# Mutating a minibinder against the leucine-responsive regulatory protein

The target was the leucine-responsive regulatory protein from the Terrabacteria group, possibly a single domain of it: MASIELDKKDRKILGILQRRGNIPNNELAELVNLSPSTCLRRVRRLEELGVIRGYVALLDAEKVGRSLCVFVRVKLDHKSRADVERFEQEVLKYPEVTECHVVMGEDDFLLKIMVADLNDFQKFLLDHLTAIPGLSTVISSAVLRQVKSTTELLV

The starting design was a 91-residue minibinder: SEEERLRRMERRFRRLAEEAFKASFEGDIERLVEKLKERARMLGELSEEYIAKIERIAASGSESALDDLYQLIIQLLVEFHKLMREKRARQ

Here is the predicted structure of the unmutated complex.
């Protein structure tokens, strides 16, 4: 499979779009010193190649009532493929879980959970998470202060 | 019926867990320990092990004791669900 080649203009386009995904094409073209038609063609190519996976709005969690972020570490009793898949399928059901990662180390999964407050987190634990079969340990760490959270990747 | 008894156990365990969460949030270590022990007594063969662990953490004088007890609220839920699944499998 041929590697995706990103030139200097492509990287500058990506840098701007990661911060201003709704930027008008004419403004983007001006910032990267391209004609509007060339700029549009490059953006569409980056989308077609899958370098740009899509566009989403970024929300302020507090303003939408999701002020509490909790990271949860989970270890399974057994780490067979079936056990891992069962846990993954259960987690996919819960919109409170915004990230779920299979990780190396003593724990098997790292979850990011966004809820309104501690009461809602406790309900999530009681109603959903701790009822999933095959759990060995569950450790939660509520976020006291979010020092940095960005979707931006260096290019 | 056996199923009704298991559901009553689950409701009691849940209520005690909610009280333990509240005690933890308020920093009330004595009440937290009390509720954790009540829940641990419902864990059958694991009861003595968890009661000893609760007492060891509470007696430690550690700055992390409240956090360690908080994590036990969650762990006892995991253990209780395992116990309930075992009991239902024997029905």
């Amino acid at each position: 499979m041929a590697s995706i080649e990103l030139d200097k203009k492509d990287r500058k386009i990506l840098g701007i779009l990661q911060r201003r995904g709704n930027i008008p094409n004419n403004e983007l073209a001006e910032l990267v010193n391209l004609s509007p038609s060339t700029c549009l063609r490059r953006v569409r190519r980056l989308e077609e190649l899958g370098v740009i996976r899509g566009y989403v709005a970024l929300l302020d969690a507090e303003k939408v009532g999701r002020s509490l972020c909790v990271f949860v570490r989970v270890k399974l009793d057994h780490k067979s493929r079936a056990d891992v898949e069962r846990f993954e399928q259960e987690v996919l059901k819960y919109p409170e879980v915004t990230e779920c990662h299979v990780v190396m180390g003593e724990d098997d999964f790292l979850l990011k959970i966004m809820v309104a407050d501690l009461n809602d987190f406790q309900k999530f634990l009681l109603d959903h998470l701790t009822a999933i079969p095959g759990l060995s340990t569950v450790i939660s760490s509520a976020v006291l202060r979010q020092v940095k959270s960005t979707t931006e990747l260096l290019v | 019926s056996e199923e009704e008894r298991l559901r009553r156990m689950e409701r009691r365990f849940r209520r005690l867990a909610e009280e333990a969460f509240k005690a933890s949030f308020e920093g009330d270590i004595e009440r937290l320990v009390e509720k954790l022990k009540e829940r641990a007594r419902m864990l059958g063969e694991l009861s003595e092990e968890y009661i000893a662990k609760i007492e060891r953490i509470a007696a430690s004088g550690s700055e992390s004791a409240l956090d360690d007890l908080y994590q036990l609220i969650i762990q006892l839920l995991v253990e209780f669900h395992k116990l309930m699944r075992e009991k239902r499998a024997r029905q």

The site comprised a helical stretch of the target around Leu118 to Ala131, a loop, and a strand from Ser136 to Ser140, with the target's Asp77 nearby. The binder met it with helices 1 and 4. All structures and binding effects here are model predictions, not experimental findings. Each round mutated the current lead, initially the starting design, and was compared with it.

## Round 1: Q71R and K82N

Q71R with K82N was predicted to impair binding severely. On helix 4, Gln71 had hydrogen-bonded to the backbone of target Ser140, while Lys82 had bonded to the Leu135 backbone and formed a salt bridge with Asp77. Asparagine is too short and neutral to replace that bridge, but the variant could not be placed reliably, so the cause remained uncertain.

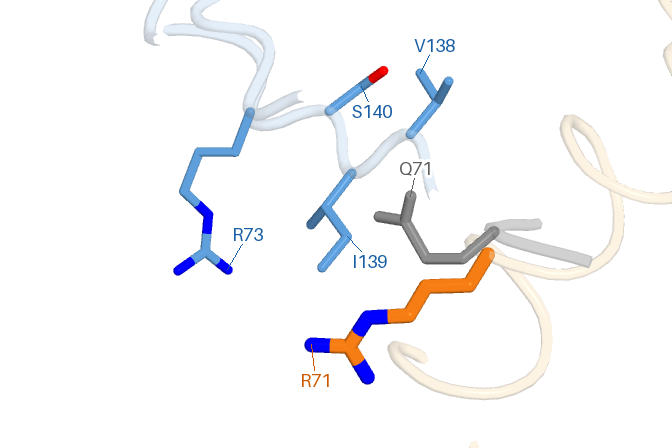
Q71R is shown near target Arg73, Val138, Ile139 and Ser140, with the old side chain gray, the new one orange and target residues blue. In every panel, a dashed line is a polar contact in that particular model; a bond that most other predictions lack is treated as absent in the text.

## Round 2: E18Q and Q71K

Computed binding fell sharply with E18Q and Q71K. Glu18, on helix 1, had only grazed target Leu126. No dependable complex emerged, as in the previous round. Both variants put a positive charge at binder position 71, which may suit the strand poorly, though neither tested it alone.

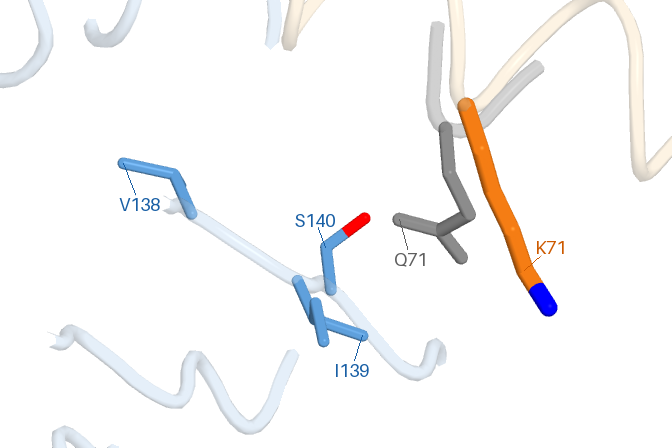
Q71K is shown beside target Val138, Ile139 and Ser140.

## Round 3: E18D and Y70E

E18D and Y70E together sent computed binding far down. Tyr70, on helix 4, had lightly brushed target Phe121 and Ser140. Glutamate may be unwelcome beside a hydrophobic ring, but such faint contacts and an uncertain binding position explained little.

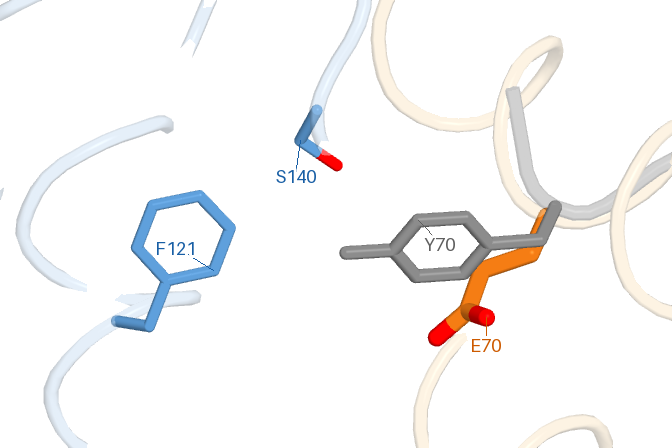
Y70E is shown with target Phe121 and Ser140.

## Round 4: F21Y and R85L

The pair F21Y and R85L was predicted to weaken binding greatly. Phe21, on helix 1, had rested against target Gln122 and Leu125. Arg85, on helix 4, had touched Pro133 and hydrogen-bonded to the Ala131 backbone, which a leucine side chain cannot do. The variant's own placement was unreliable.

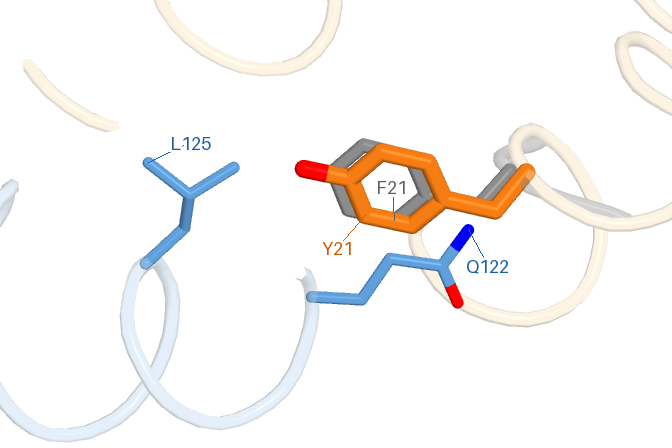
F21Y is shown near target Gln122 and Leu125, with the variant laid onto the earlier design's pose.

## Round 5: F21L and Y70I

With F21L and Y70I, computed binding again dropped steeply. Both replacements were hydrophobic, yet no trustworthy complex formed in the model. Ring size or shape may have mattered around target Phe121, Gln122 and Leu125.

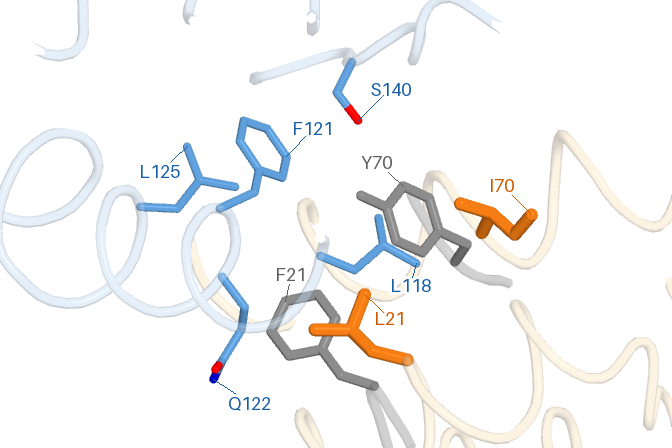
F21L and Y70I are shown among target Leu118, Phe121, Gln122, Leu125 and Ser140.

## Round 6: E18W and I74Y

E18W plus I74Y was predicted to impair binding heavily. Ile74, on helix 4, had nestled against Leu125 and Val138, where the target's helix and strand meet. Tyrosine might have crowded that spot, although the new contacts could not be established. The starting design was still the current lead.

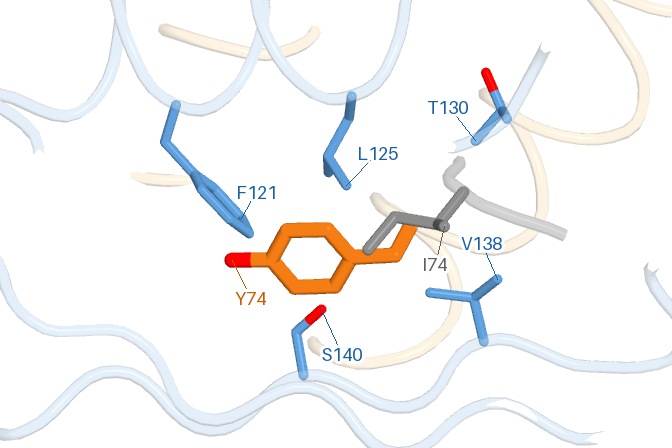
I74Y is shown with target Phe121, Leu125, Thr130, Val138 and Ser140.

## Round 7: F25N and H81N

F25N with H81N was predicted to improve binding. On helix 1, Phe25 had leaned on target Leu118, whereas Asn25 hydrogen-bonded to Gln122. On helix 4, His81 had lain against Thr130 and Ala131, whereas Asn81 bonded to both the side chain and backbone of Thr130.

Small amides plausibly suited these polar partners, outweighing the loss of binder Gln75's bond to the Val138 backbone. Neither mutation could be credited alone, and both were carried into the new current lead.

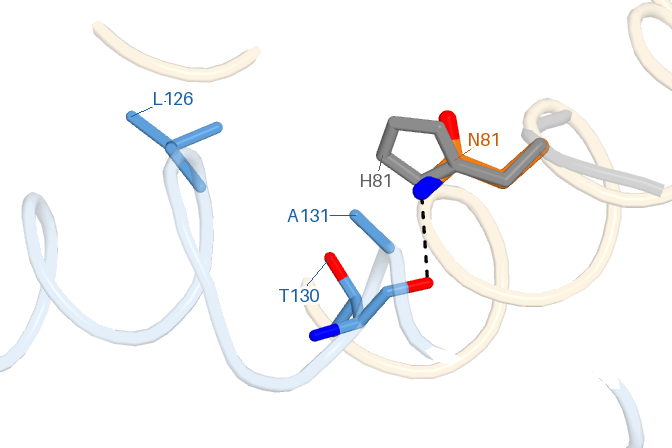
H81N is shown beside target Leu126, Thr130 and Ala131.

## Round 8: E18R and F21L

Computed binding went far down with E18R and F21L. Arg18 reached target Gln122, but Leu21 kept only Gln122 from a patch where Phe21 had also covered Leu125 and Leu126. The lost hydrophobic coverage may have outweighed new hydrogen bonds from binder Tyr70 to Ser140 and from Gln75 to the Val138 backbone.

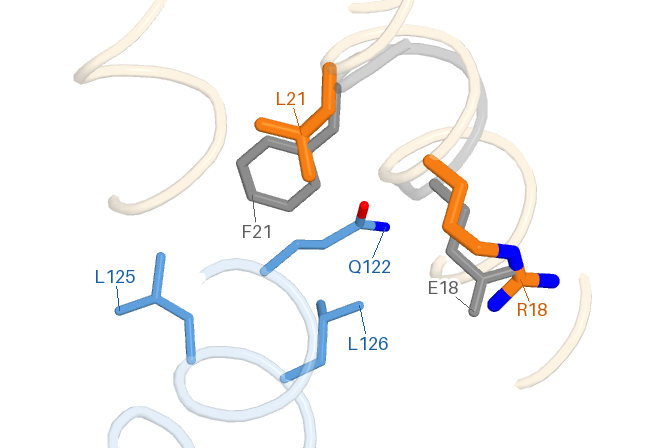
F21L and E18R are shown with target Gln122, Leu125 and Leu126.

## Round 9: L36A and R39M

L36A and R39M raised computed binding. Both positions lay on helix 2, without persistent target contact before or after. Elsewhere, binder Asn25 gained a hydrogen bond to Asn119, and Phe21 lost contact with Leu125. The helices may have settled differently, but the contacts did not explain the gain directly. Both mutations joined the current lead.

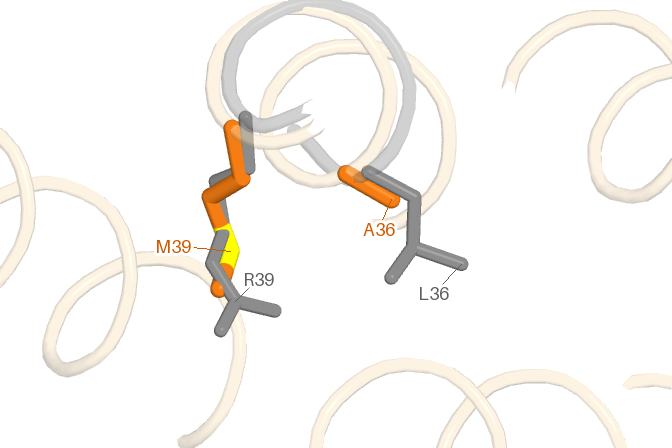
L36A and R39M are shown, with no target residue close enough to be drawn.

## Round 10: F21H and Y70T

A large predicted loss of binding followed F21H and Y70T. His21 still met target Gln122 and Leu126, as Phe21 had, but Thr70 gave up the contact Tyr70 now made with Gln122. Either the more polar ring at 21 or the shorter reach at 70 could have been responsible.

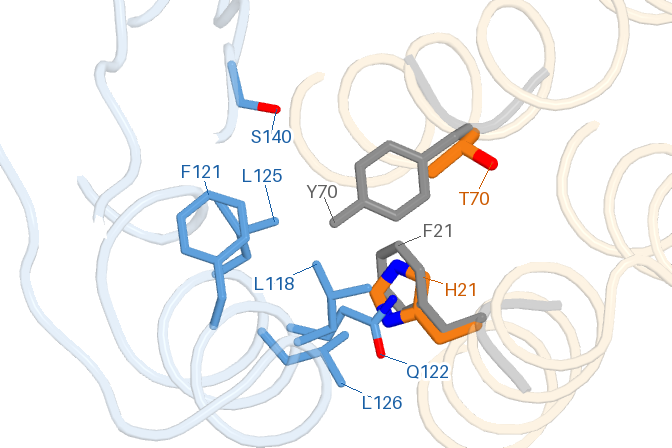
F21H and Y70T are shown among target Leu118, Phe121, Gln122, Leu125, Leu126 and Ser140.

## Round 11: Y70W and L77H

Y70W with L77H was predicted to impair binding markedly. Trp70 lay against target Leu118 and Phe121 instead of Gln122. On helix 4, the binder's Leu77 had spanned Leu126 and Thr130, while His77 retained only Leu126. A polar ring may have fitted this surface less well than leucine.

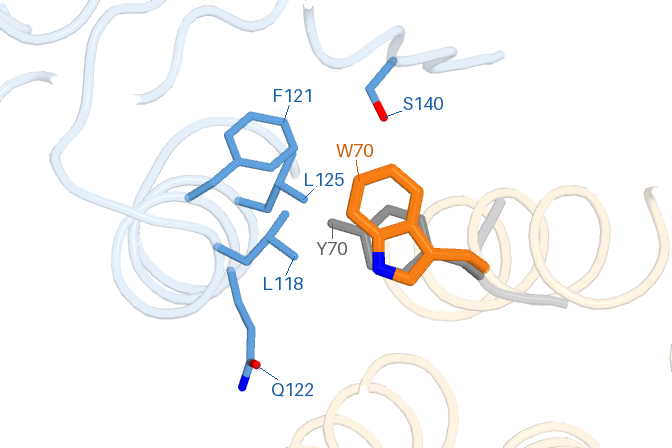
Y70W is shown with target Leu118, Phe121, Gln122, Leu125 and Ser140.

## Round 12: L77T and N81I

Computed binding plunged with L77T and N81I, and the binder's placement became uncertain. Both original residues had contacted target Thr130. Threonine offers less hydrophobic surface than leucine, and isoleucine cannot make Asn81's side-chain hydrogen bonds, so this region probably lost support.

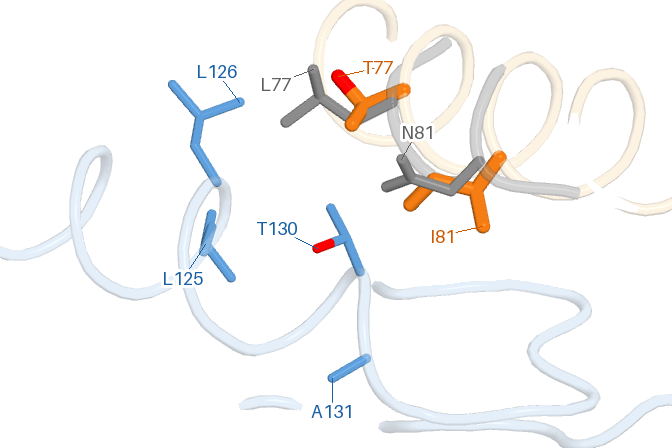
L77T and N81I are shown beside target Leu125, Leu126, Thr130 and Ala131.

## Round 13: F21R and N25L

F21R and N25L were predicted to reduce binding greatly. Arg21 hydrogen-bonded to target Asn119 and still touched Gln122, but left Leu126. Leu25 exchanged the bonds to Asn119 and Gln122 for contact with Leu118. Binder Arg14 no longer sat near the like-charged Lys123, but that relief apparently could not offset the losses.

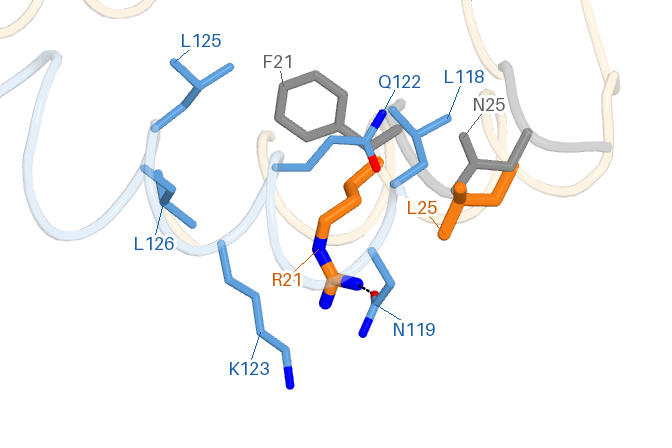
F21R and N25L are shown among target Leu118, Asn119, Gln122, Lys123, Leu125 and Leu126.

## Round 14: Q75N and V78M

Q75N plus V78M lowered computed binding drastically. On helix 4, Gln75 had bonded to the target's Ser136 backbone and rested on Thr137, while the shorter Asn75 merely skimmed Val138. Met78 kept Val78's contacts with Thr130, Leu135 and Val138 and added Thr137. Binder Gln71 and Lys82 lost their backbone bonds, and Lys82 its salt bridge, suggesting that the helix had shifted.

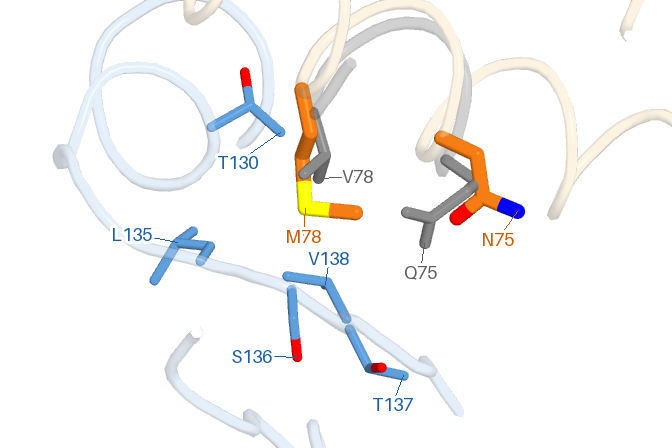
V78M and Q75N are shown with target Thr130, Leu135, Ser136, Thr137 and Val138.

## Round 15: I74T and K82Q

I74T with K82Q was predicted to impair binding. Thr74 preserved contact with target Leu125 and Val138, though with a more polar side chain. Gln82 only brushed Gly134, losing the Asp77 salt bridge and the Leu135 backbone bond. That was the more visible cost, but threonine may have contributed.

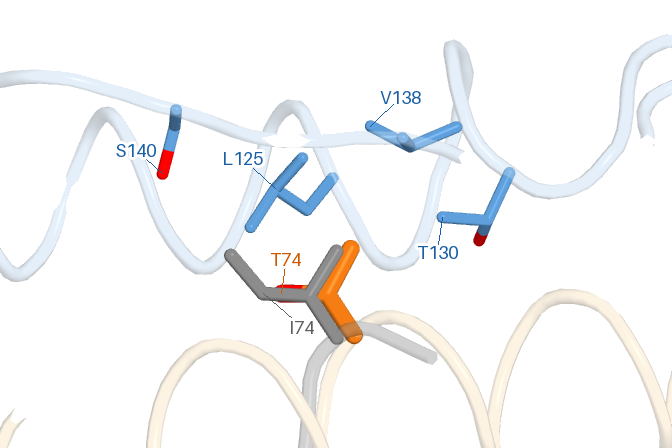
I74T is shown with target Leu125, Thr130, Val138 and Ser140.

## Round 16: V78P and R85K

Computed binding declined steeply with V78P and R85K. Pro78 touched only target Leu135, and Lys85 lost the Ala131 backbone bond and scarcely reached Pro133. Binder Asn81 and Lys82 also lost bonds to Thr130 and the Leu135 backbone, respectively. Proline likely distorted helix 4, and new contacts from Asn25, Tyr70 and Gln75 did not compensate.

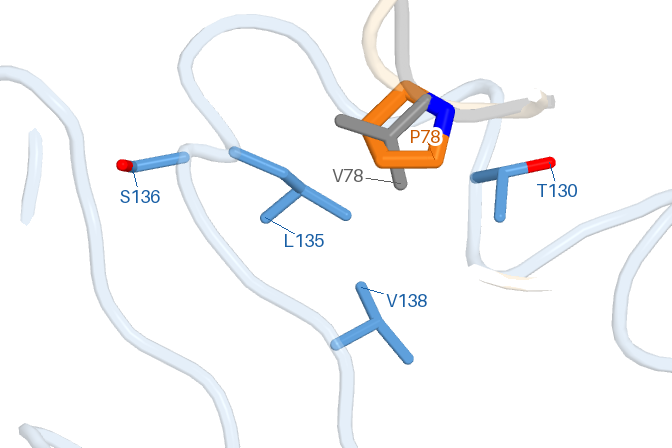
V78P is shown beside target Thr130, Leu135, Ser136 and Val138.

## Round 17: E18K and N81K

E18K and N81K brought computed binding down. Lys18, like Glu18, only grazed target Leu126. Lys81 still hydrogen-bonded to Thr130, but its backbone partner became Leu126. Binder Arg14 moved away from Leu126 and Lys123, and Val78 from Thr130, so the longer lysine at 81 may have disturbed the surrounding fit.

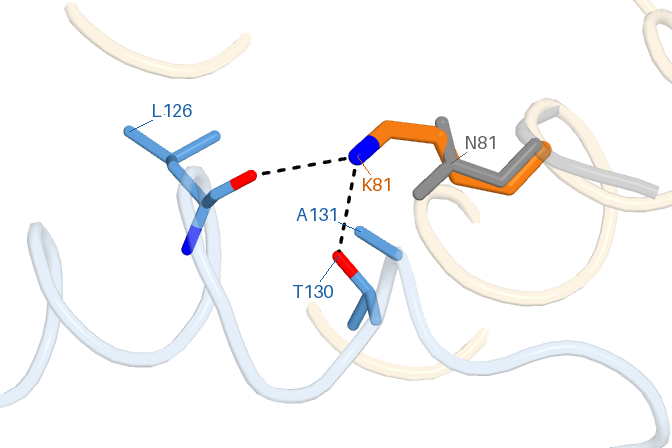
N81K is shown with target Leu126, Thr130 and Ala131.

## Round 18: A17E and E18N

A17E with E18N was predicted to impair binding severely. On helix 1, Glu17 pressed against target Leu126, which Ala17 had hardly reached, and Asn18 made no lasting contact. Binder Phe21 lost Leu126, and Asn25 lost its bond to Asn119. A charged side chain may have displaced the ring from this hydrophobic spot.

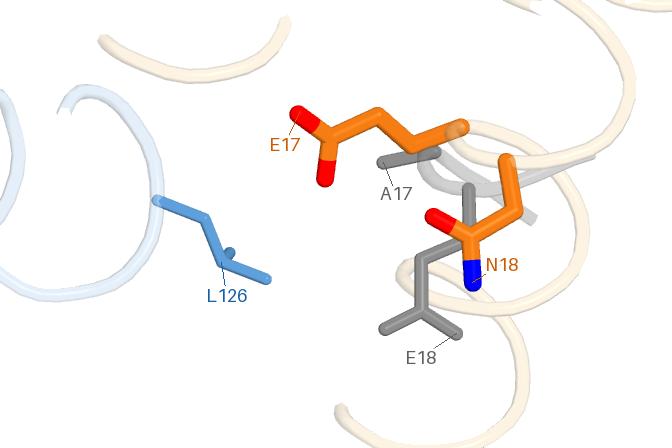
A17E and E18N are shown near target Leu126.

## The final design

The best design came from round 9 and carried F25N, L36A, R39M and H81N. It had a confidently modelled interface and was predicted to bind far better than the start.

Its sequence was: SEEERLRRMERRFRRLAEEAFKASNEGDIERLVEKAKEMARMLGELSEEYIAKIERIAASGSESALDDLYQLIIQLLVEFNKLMREKRARQ

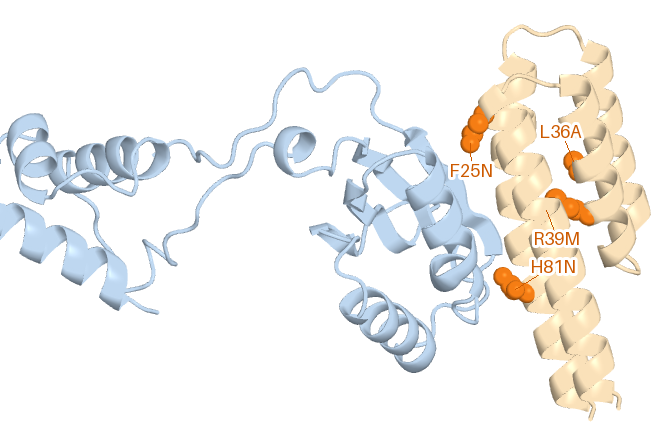
The whole final complex is shown with the target pale blue, the binder pale orange and side chains that differ from the start as orange spheres.

## What this target wants from a binder

Because mutations came in pairs, the preferences at single positions are inferences. The predictions favored a hydrophobic center: binder Phe21 against Gln122 and Leu126, Ile74 against Leu125 and Val138, Leu77 against Leu126 and Thr130, and Val78 against Thr130, Leu135 and Val138. Tyr70 added an aromatic contact with Gln122.

Around that center, they favored polar side chains of matching reach. Binder Asn25 bonded to Asn119 and Gln122, and Asn81 to Thr130. Gln71, Gln75, Lys82 and Arg85 bonded to the target backbone at Ser140, Ser136, Leu135 and Ala131, respectively. Arg14 and Lys82 formed salt bridges with the target's Asp127 and Asp77. Away from the interface, Ala36 and Met39 were favored together.

The predictions argued against replacing binder Phe21 or Tyr70, putting polar or bulkier residues in the center, shortening the backbone-binding side chains, or introducing positive charge at 71, glutamate at 17 or proline at 78. Every variant that changed Glu18 also lost predicted binding, although its slight contact did not explain why.